The surface this binder covers is a mostly helical patch on a PiggyBac transposable element-derived protein domain-containing protein from Aphanomyces astaci. Aromatic and aliphatic side chains line it, with acidic ones alongside. The binder is a 66-residue, two-helix minibinder. Every structure and binding effect here comes from a prediction model, not from measurement.

Target: MSQVYHAHSQHVEEADDSPTPVIDSFFSQGGNASLSTMTNFTLSEFESIWAIVESAMVTTWTMGRGRKSMTSPKDAFFMAMSVLKHCNAWDKHALDYKMKAPTFEKMIHRVFDTVEPILYEHFVKPISMTR

Starting binder: MSEEEEEEEEERFERALRELEELREDQARVEREAEENGEDSEEVRRYRRELRMESMKPLLEIFRLQ

Structure prediction before any mutation:
């Protein structure tokens, strides 16, 4: 196998430096189709809902006293959306993301604990109008 | 969009709201019971997490229908 076909040094560092390598990996595979397969969202839709929960997610991820998370808050939110769509066993989801199952499950529940109240306040509490 | 599609979306929206209201009532009940007992047992914590996870689907449905 030729090493020449795998040497793209100028672009590897930029991809590895991504703040959201999980999202970027799926988007690079097939754009909105890949994101929708994983989460039911296009990039635009995902970004819209992320904007609503971003402040709380970043705060939760940065103010913790425990071990530093290796997963960015935005990637963690993406993974949580994929769990909701696919509803597989925790160990299956964790394996797909190359994480240990207890660590993965704890992370996903931290996402839900953070975002569920915010989404309720944003979409449901003020809503009283018919469409 | 047709009238049939609009009606189907309204039904989905109302169903999601109703499901979410039921889950919020369950969450409130769990919080009252935990407060009355003065404890936050592992069983209560697990059930709270499950209710929040269950609430996410109707919330996302509401987001998508808006």
């Amino acid at each position: 196998m030729s090493q020449v076909y795998h040497a793209h040094s100028q672009h590897v560092e930029e991809a590895d430096d991504s703040p959201t390598p999980v999202i970027d990996s799926f988007f690079s595979q097939g754009g909105n189709a890949s994101l929708s397969t994983m989460t039911n969202f296009t990039l635009s839709e995902f970004e819209s809902i992320w904007a609503i929960v971003e402040s709380a997610m970043v705060t939760t991820w940065t103010m913790g006293r425990g071990r530093k998370s290796m997963t960015s808050p935005k990637d963690a939110f993406f993974m949580a959306m994929s769990v909701l769509k696919h509803c597989n066993a925790w160990d299956k989801h964790a394996l797909d993301y190359k994480m240990k199952a207890p660590t993965f499950e704890k992370m996903i529940h931290r996402v839900f604990d953070t975002v569920e109240p915010i989404l309720y306040e944003h979409f449901v509490k003020p809503i009283s109008m018919t469409r | 969009m047709s009238e049939e599609e609009e009606e189907e979306e309204e039904e989905r929206f109302e169903r999601a709201l109703r499901e979410l209201e039921e889950l919020r009532e369950d969450q409130a009940r769990v919080e009252r019971e935990a407060e009355e007992n003065g404890e936050d047992s592992e069983e209560v914590r697990r059930y709270r997490r499950e209710l929040r996870m269950e609430s996410m689907k109707p919330l996302l449905e509401i987001f998508r229908l808006q």

Each mutant is made from, and compared with, the best design so far: the incumbent. Mutated residues always belong to the binder, and the partners they touch belong to the target.

Q: What does p.Leu59Ile + p.Leu60Met + p.Phe63Tyr + p.Arg64Leu do? On the second helix, Leu59 touches Glu116, Leu119 and Tyr120; Leu60, Phe41 and Met81; and Phe63, Phe41, Ser48, Ile49 and Phe123. Arg64 bonds to Glu45 and the Asn40 backbone.

A: Predicted affinity holds steady, and the incumbent stays. Ile59 keeps the same partners, Met60 gains Ile49 as Tyr63 loses it, and Leu64 only rests on Phe41. Arg64's polar bonds seem dispensable here.

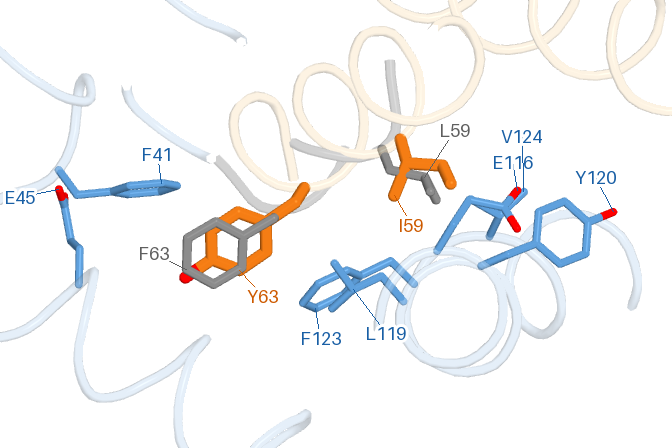
Mutations p.Phe63Tyr + p.Leu59Ile near target Phe41, Leu119 and Phe123, with old side chains gray, new ones orange and target residues blue. In every panel, a dashed line is a polar contact in that particular model; some don't hold up in repeat predictions, and the text doesn't count them.

Q: And p.Arg24Leu + p.Met56Ala + p.Lys57Leu + p.Leu60Phe? Arg24, on the first helix, forms a salt bridge with Glu116. Met56 nestles among Leu84, Phe112, Val115 and Leu119, Lys57 touches Leu84, and Leu60 meets Phe41.

A: The mutant is far inferior by the score, with no reliable placement. Removing both a salt bridge and a central hydrophobic side chain is a plausible cause.

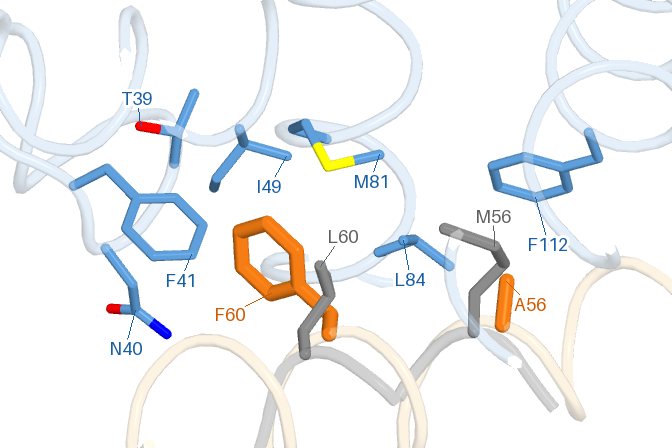
Mutations p.Met56Ala + p.Leu60Phe beside target Phe41, Leu84 and Phe112.

Q: How does p.Arg24Met + p.Met53Leu + p.Arg64Glu + p.Leu65Gln fare? Both arginines pair with glutamates, Met53 lies against Trp90 and Phe112, and Leu65 has no regular partner.

A: Predicted affinity falls sharply, and the model cannot settle on a complex. Neither salt bridge can survive, and Glu64 might repel the target's Glu45.

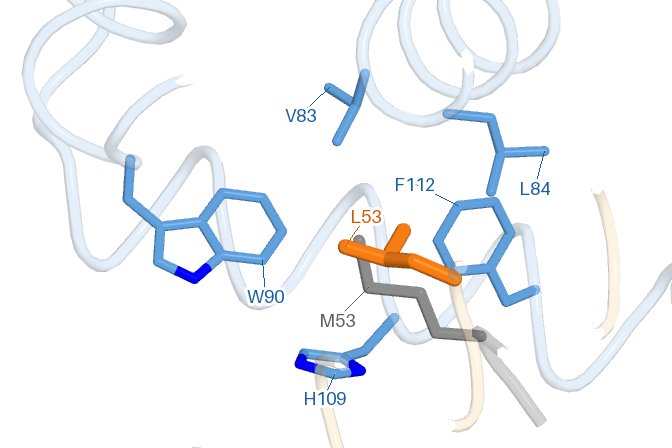
Mutation p.Met53Leu near target Trp90 and Phe112.

Q: What about p.Glu9Thr + p.Leu59Ala? Glu9 lacks a steady partner, while Leu59 spans Glu116, Leu119 and Tyr120.

A: The predicted effect is neutral. Thr9 stays uninvolved and Ala59 keeps only Leu119, suggesting that leucine's full bulk is unnecessary.

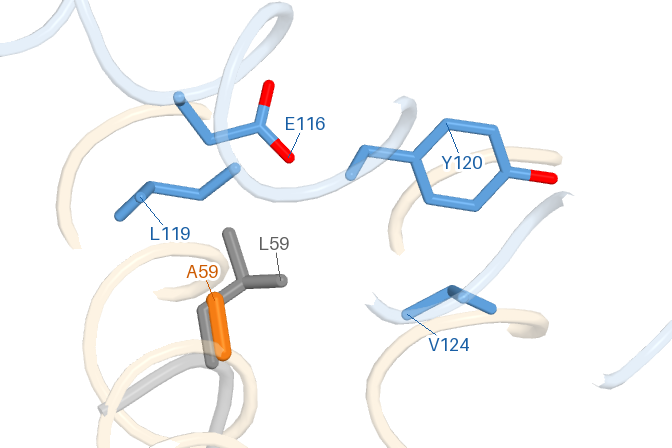
Mutation p.Leu59Ala facing target Glu116, Leu119 and Tyr120.

Q: What comes of p.Gln27Met + p.Arg49Lys + p.Leu59Val + p.Phe63Arg? Gln27 grazes Glu116, Arg49 touches His109, Leu59 meets Leu119, and Phe63 lies between Phe41 and Phe123.

A: The score is about level. Lys49 adds a salt bridge to Asp113, Val59 reaches Val124, and Arg63 retains Ile49 and Phe123. Position 63 apparently needs no aromatic ring.

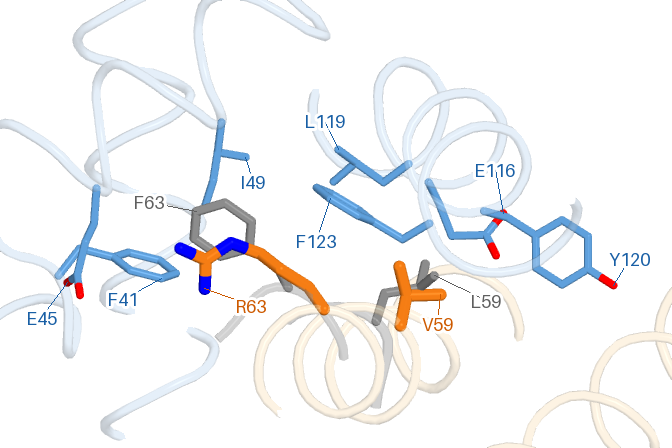
Mutations p.Phe63Arg + p.Leu59Val near target Ile49, Leu119 and Phe123.

Q: What does p.Phe63Ala + p.Arg64Lys do? Phe63 contacts Phe41, Ser48, Ile49 and Phe123, while Arg64 engages Asn40, Phe41 and Glu45.

A: Predicted affinity rises, and this becomes the incumbent. Lys64 preserves arginine's interactions, while Ala63 keeps only Phe123. Contacts shrink, so they do not explain the gain, and neither mutation can be credited alone.

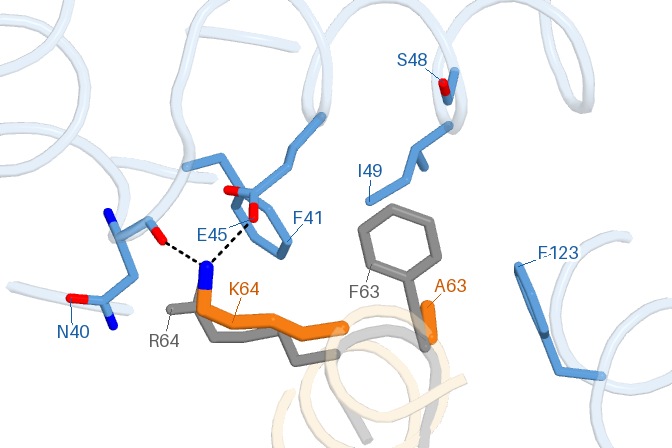
Mutations p.Phe63Ala + p.Arg64Lys beside target Phe41, Glu45 and Phe123.

Q: How about p.Ile62Trp + p.Lys64Gly? Ile62 brushes Phe123 and Val124, and Lys64 bonds to Asn40 and Glu45.

A: The predicted effect is strongly negative. Trp62 gains Ile127 and a hydrogen bond to the Phe123 backbone, but Gly64 has no lasting contact, and binder Leu20 leaves Tyr120 and Val124. The large ring may displace the first helix, or glycine may loosen the second.

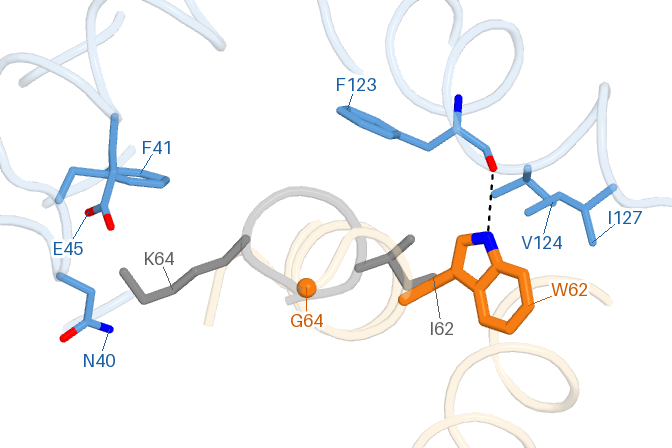
Mutations p.Ile62Trp + p.Lys64Gly near target Glu45, Phe123 and Ile127.

Q: And p.Leu20Trp + p.Arg24Met + p.Leu59Met + p.Lys64Arg? Leu20, Arg24 and Leu59 surround Tyr120. Arg24 also pairs with Glu116, and Lys64 with Glu45.

A: By the score, this is much inferior. Trp20 and Met59 both touch Tyr120 and Val124, but Met24 disengages and Arg64 makes no salt bridge. Crowding and lost charge pairing could both contribute.

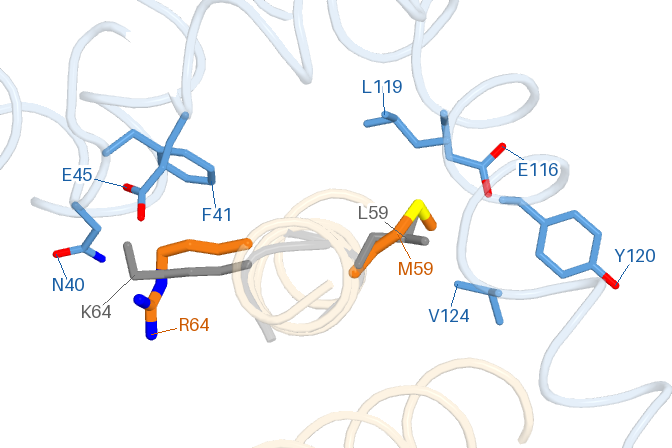
Mutations p.Leu59Met + p.Lys64Arg near target Glu45, Tyr120 and Val124.

Q: What follows from p.Arg52Tyr + p.Leu59Gly? Arg52 bridges to Asp113 and touches Phe112 and Glu116, while Leu59 rests on Leu119 and Tyr120.

A: Predicted affinity falls steeply. The binder docks differently, with Tyr52 on Glu116 and Leu119 and Gly59 out of contact. Likely causes are the missing positive charge and glycine's poor helix propensity.

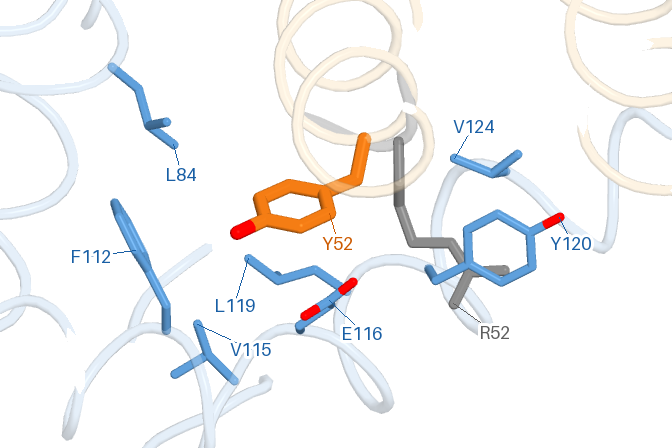
Mutation p.Arg52Tyr near target Glu116 and Leu119, with the old binder overlaid on the new pose.

Q: How does p.Arg24Ile + p.Arg52Lys + p.Met53Gly + p.Leu60Met compare? The arginines pair with Glu116 and Asp113 respectively, Met53 covers Trp90 and Phe112, and Leu60 now only skims the area around Phe41.

A: It is inferior by the score. Met60 settles against Phe41, Ile49 and Met81, but Ile24 and Lys52 form no salt bridges and Gly53 gives up Trp90. Those losses probably outweigh the added packing.

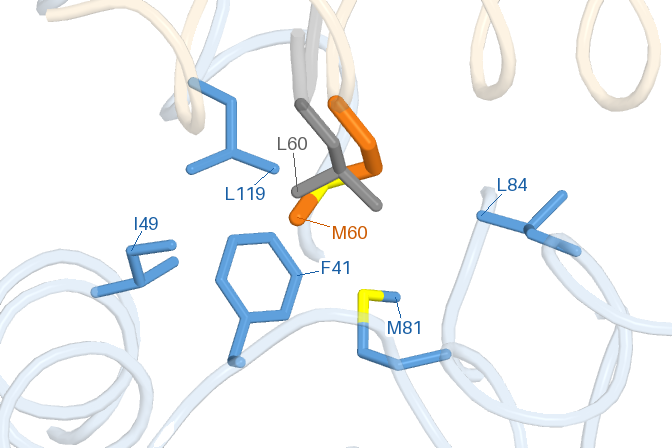
Mutation p.Leu60Met beside target Phe41, Ile49 and Met81.

Q: What about p.Arg49Tyr + p.Arg52Lys + p.Leu59Trp + p.Lys64Ile? The old residues meet His109, Asp113, Leu119 and Glu45, in that order.

A: The predicted effect is heavily negative, and no dependable pose emerges. Tryptophan may overfill position 59 while the binder also sheds positive charge.

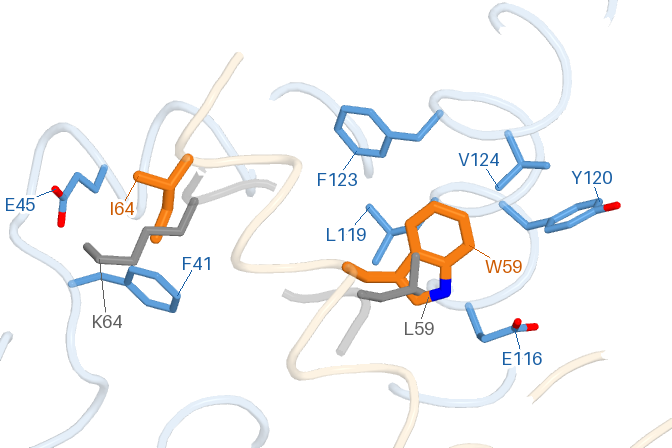
Mutations p.Leu59Trp + p.Lys64Ile near target Glu45, Leu119 and Tyr120.

Q: What does p.Leu59Asn + p.Ile62Leu do? Leu59 lies along Glu116, Leu119 and Tyr120, and Ile62 lightly touches Phe123 and Val124.

A: Predicted affinity falls. Asn59 hydrogen-bonds to Glu116 and the Tyr120 backbone, Leu62 meets Val124, and binder Lys64 loses its salt bridge. The new bonds may not repay the cost of removing a polar amide from water.

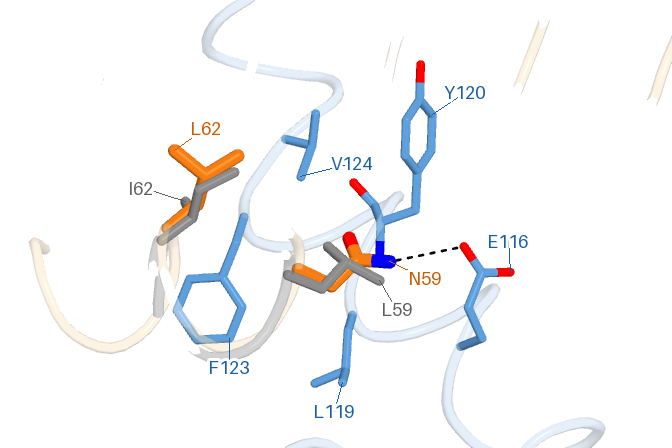
Mutations p.Leu59Asn + p.Ile62Leu near target Glu116, Tyr120 and Val124.

Q: And p.Met53Gln + p.Met56Lys? Together these methionines cover Leu84, Trp90, Phe112 and Val115.

A: The mutant is far inferior by the score, and its position is uncertain. This greasy patch probably resists polar and charged side chains.

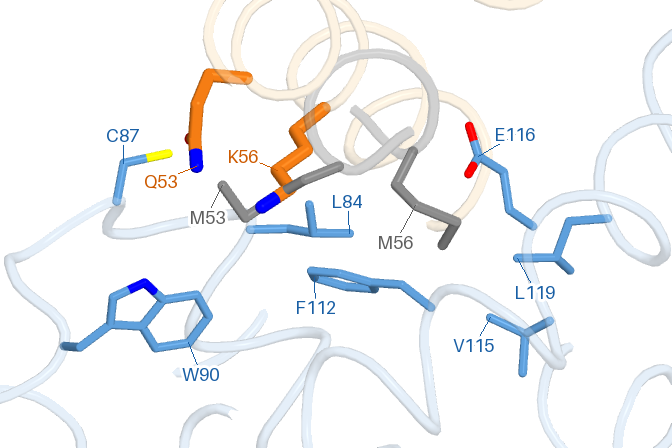
Mutations p.Met56Lys + p.Met53Gln facing target Leu84, Trp90 and Phe112.

Q: How does p.Ser55His + p.Leu59Ser + p.Leu60Trp + p.Gln66Leu fare? Ser55 and Leu59 touch Glu116, Leu60 skims Phe41 and Met81, and the terminal Gln66 grazes Phe123.

A: Predicted affinity falls a long way, with no trustworthy complex. Perhaps Trp60 is too bulky or Ser59 too polar, but there are no contacts to judge by.

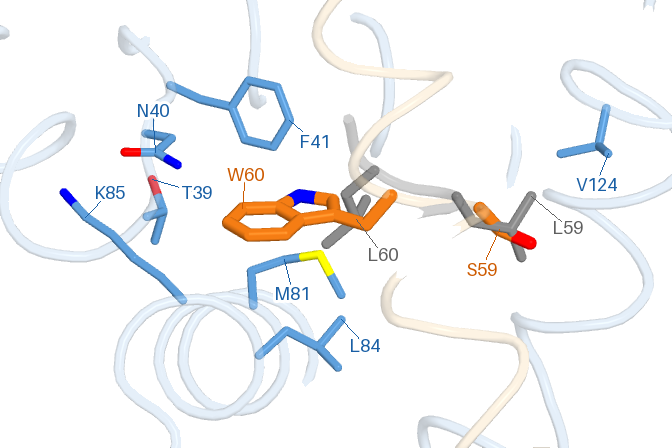
Mutations p.Leu60Trp + p.Leu59Ser near target Phe41, Met81 and Leu84.

Q: What comes of p.Ser55Glu + p.Met56Phe + p.Leu59Thr + p.Leu60Val? Ser55, Met56 and Leu59 all contact Glu116. Met56 also sits against Leu84 and Phe112, and Leu60 is loosely held near Phe41.

A: The predicted effect is strongly negative. Phe56 extends to Met81 and Leu119, Thr59 keeps only Leu119, and Val60 touches Phe41. Glu55 lands beside the target's Glu116, so repulsion is a likely contributor.

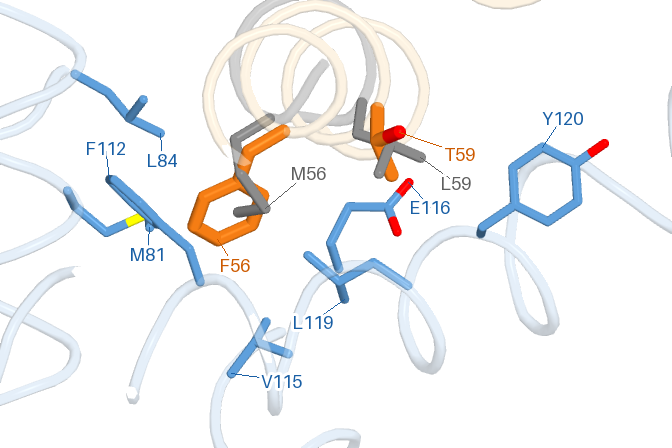
Mutations p.Met56Phe + p.Leu59Thr beside target Leu84, Phe112 and Leu119.

Q: What about p.Met1Pro + p.Leu20Ala + p.Arg29Gln + p.Asn37Ala? Only Leu20 has steady partners, Tyr120 and Val124.

A: It is far superior by the score and becomes the incumbent. Ala20 just grazes those partners, and the other new residues remain outside the interface. However, binder Glu14 now pairs with Arg131, binder Leu17 meets Ile127, and binder Glu21 hydrogen-bonds to Ser128. A smaller residue 20 may let the first helix settle closer, though no mutant isolates that change.

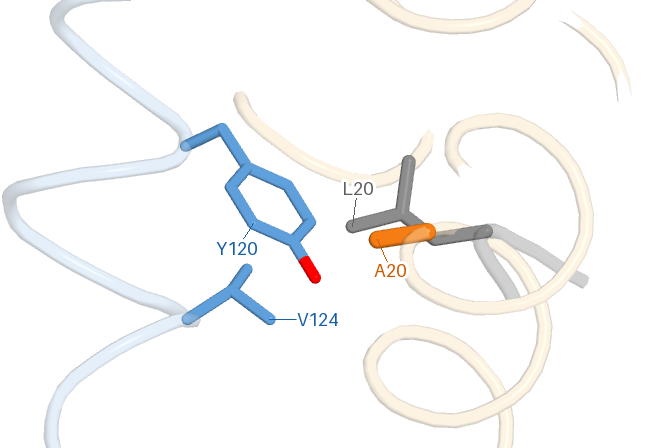
Mutation p.Leu20Ala beside target Tyr120 and Val124.

That mutant is the best overall, carrying p.Met1Pro + p.Leu20Ala + p.Arg29Gln + p.Asn37Ala + p.Phe63Ala + p.Arg64Lys. It has a confidently modelled interface and is far superior to the start by the score.

Final binder: PSEEEEEEEEERFERALREAEELREDQAQVEREAEEAGEDSEEVRRYRRELRMESMKPLLEIAKLQ

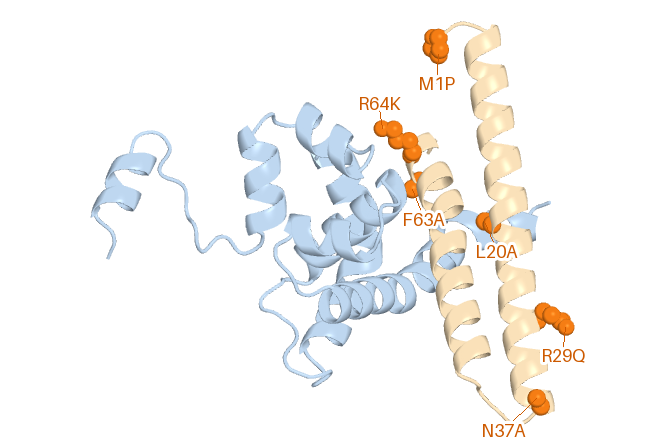
The whole final complex, with the target pale blue, the binder pale orange and changed side chains as orange spheres.

So what does this target want? The predictions favor a hydrophobic core, with binder Met53 and Met56 against the target's Leu84, Trp90 and Phe112, flanked by binder Arg24 and Arg52 pairing with Glu116 and Asp113. Every mutant altering one of these binder positions is inferior, though always alongside other changes.

Binder position 59 accepts small or medium aliphatic side chains, and 60 accepts leucine or methionine. The best design has alanine at 20 and 63, lysine at 64 facing the target's Glu45, and a first helix that engages the target's Ile127, Ser128 and Arg131. The predictions argue against glycine or added tryptophan at the interface, polar residues at binder positions 53, 56 and 59, and negative charge next to the target's Glu116.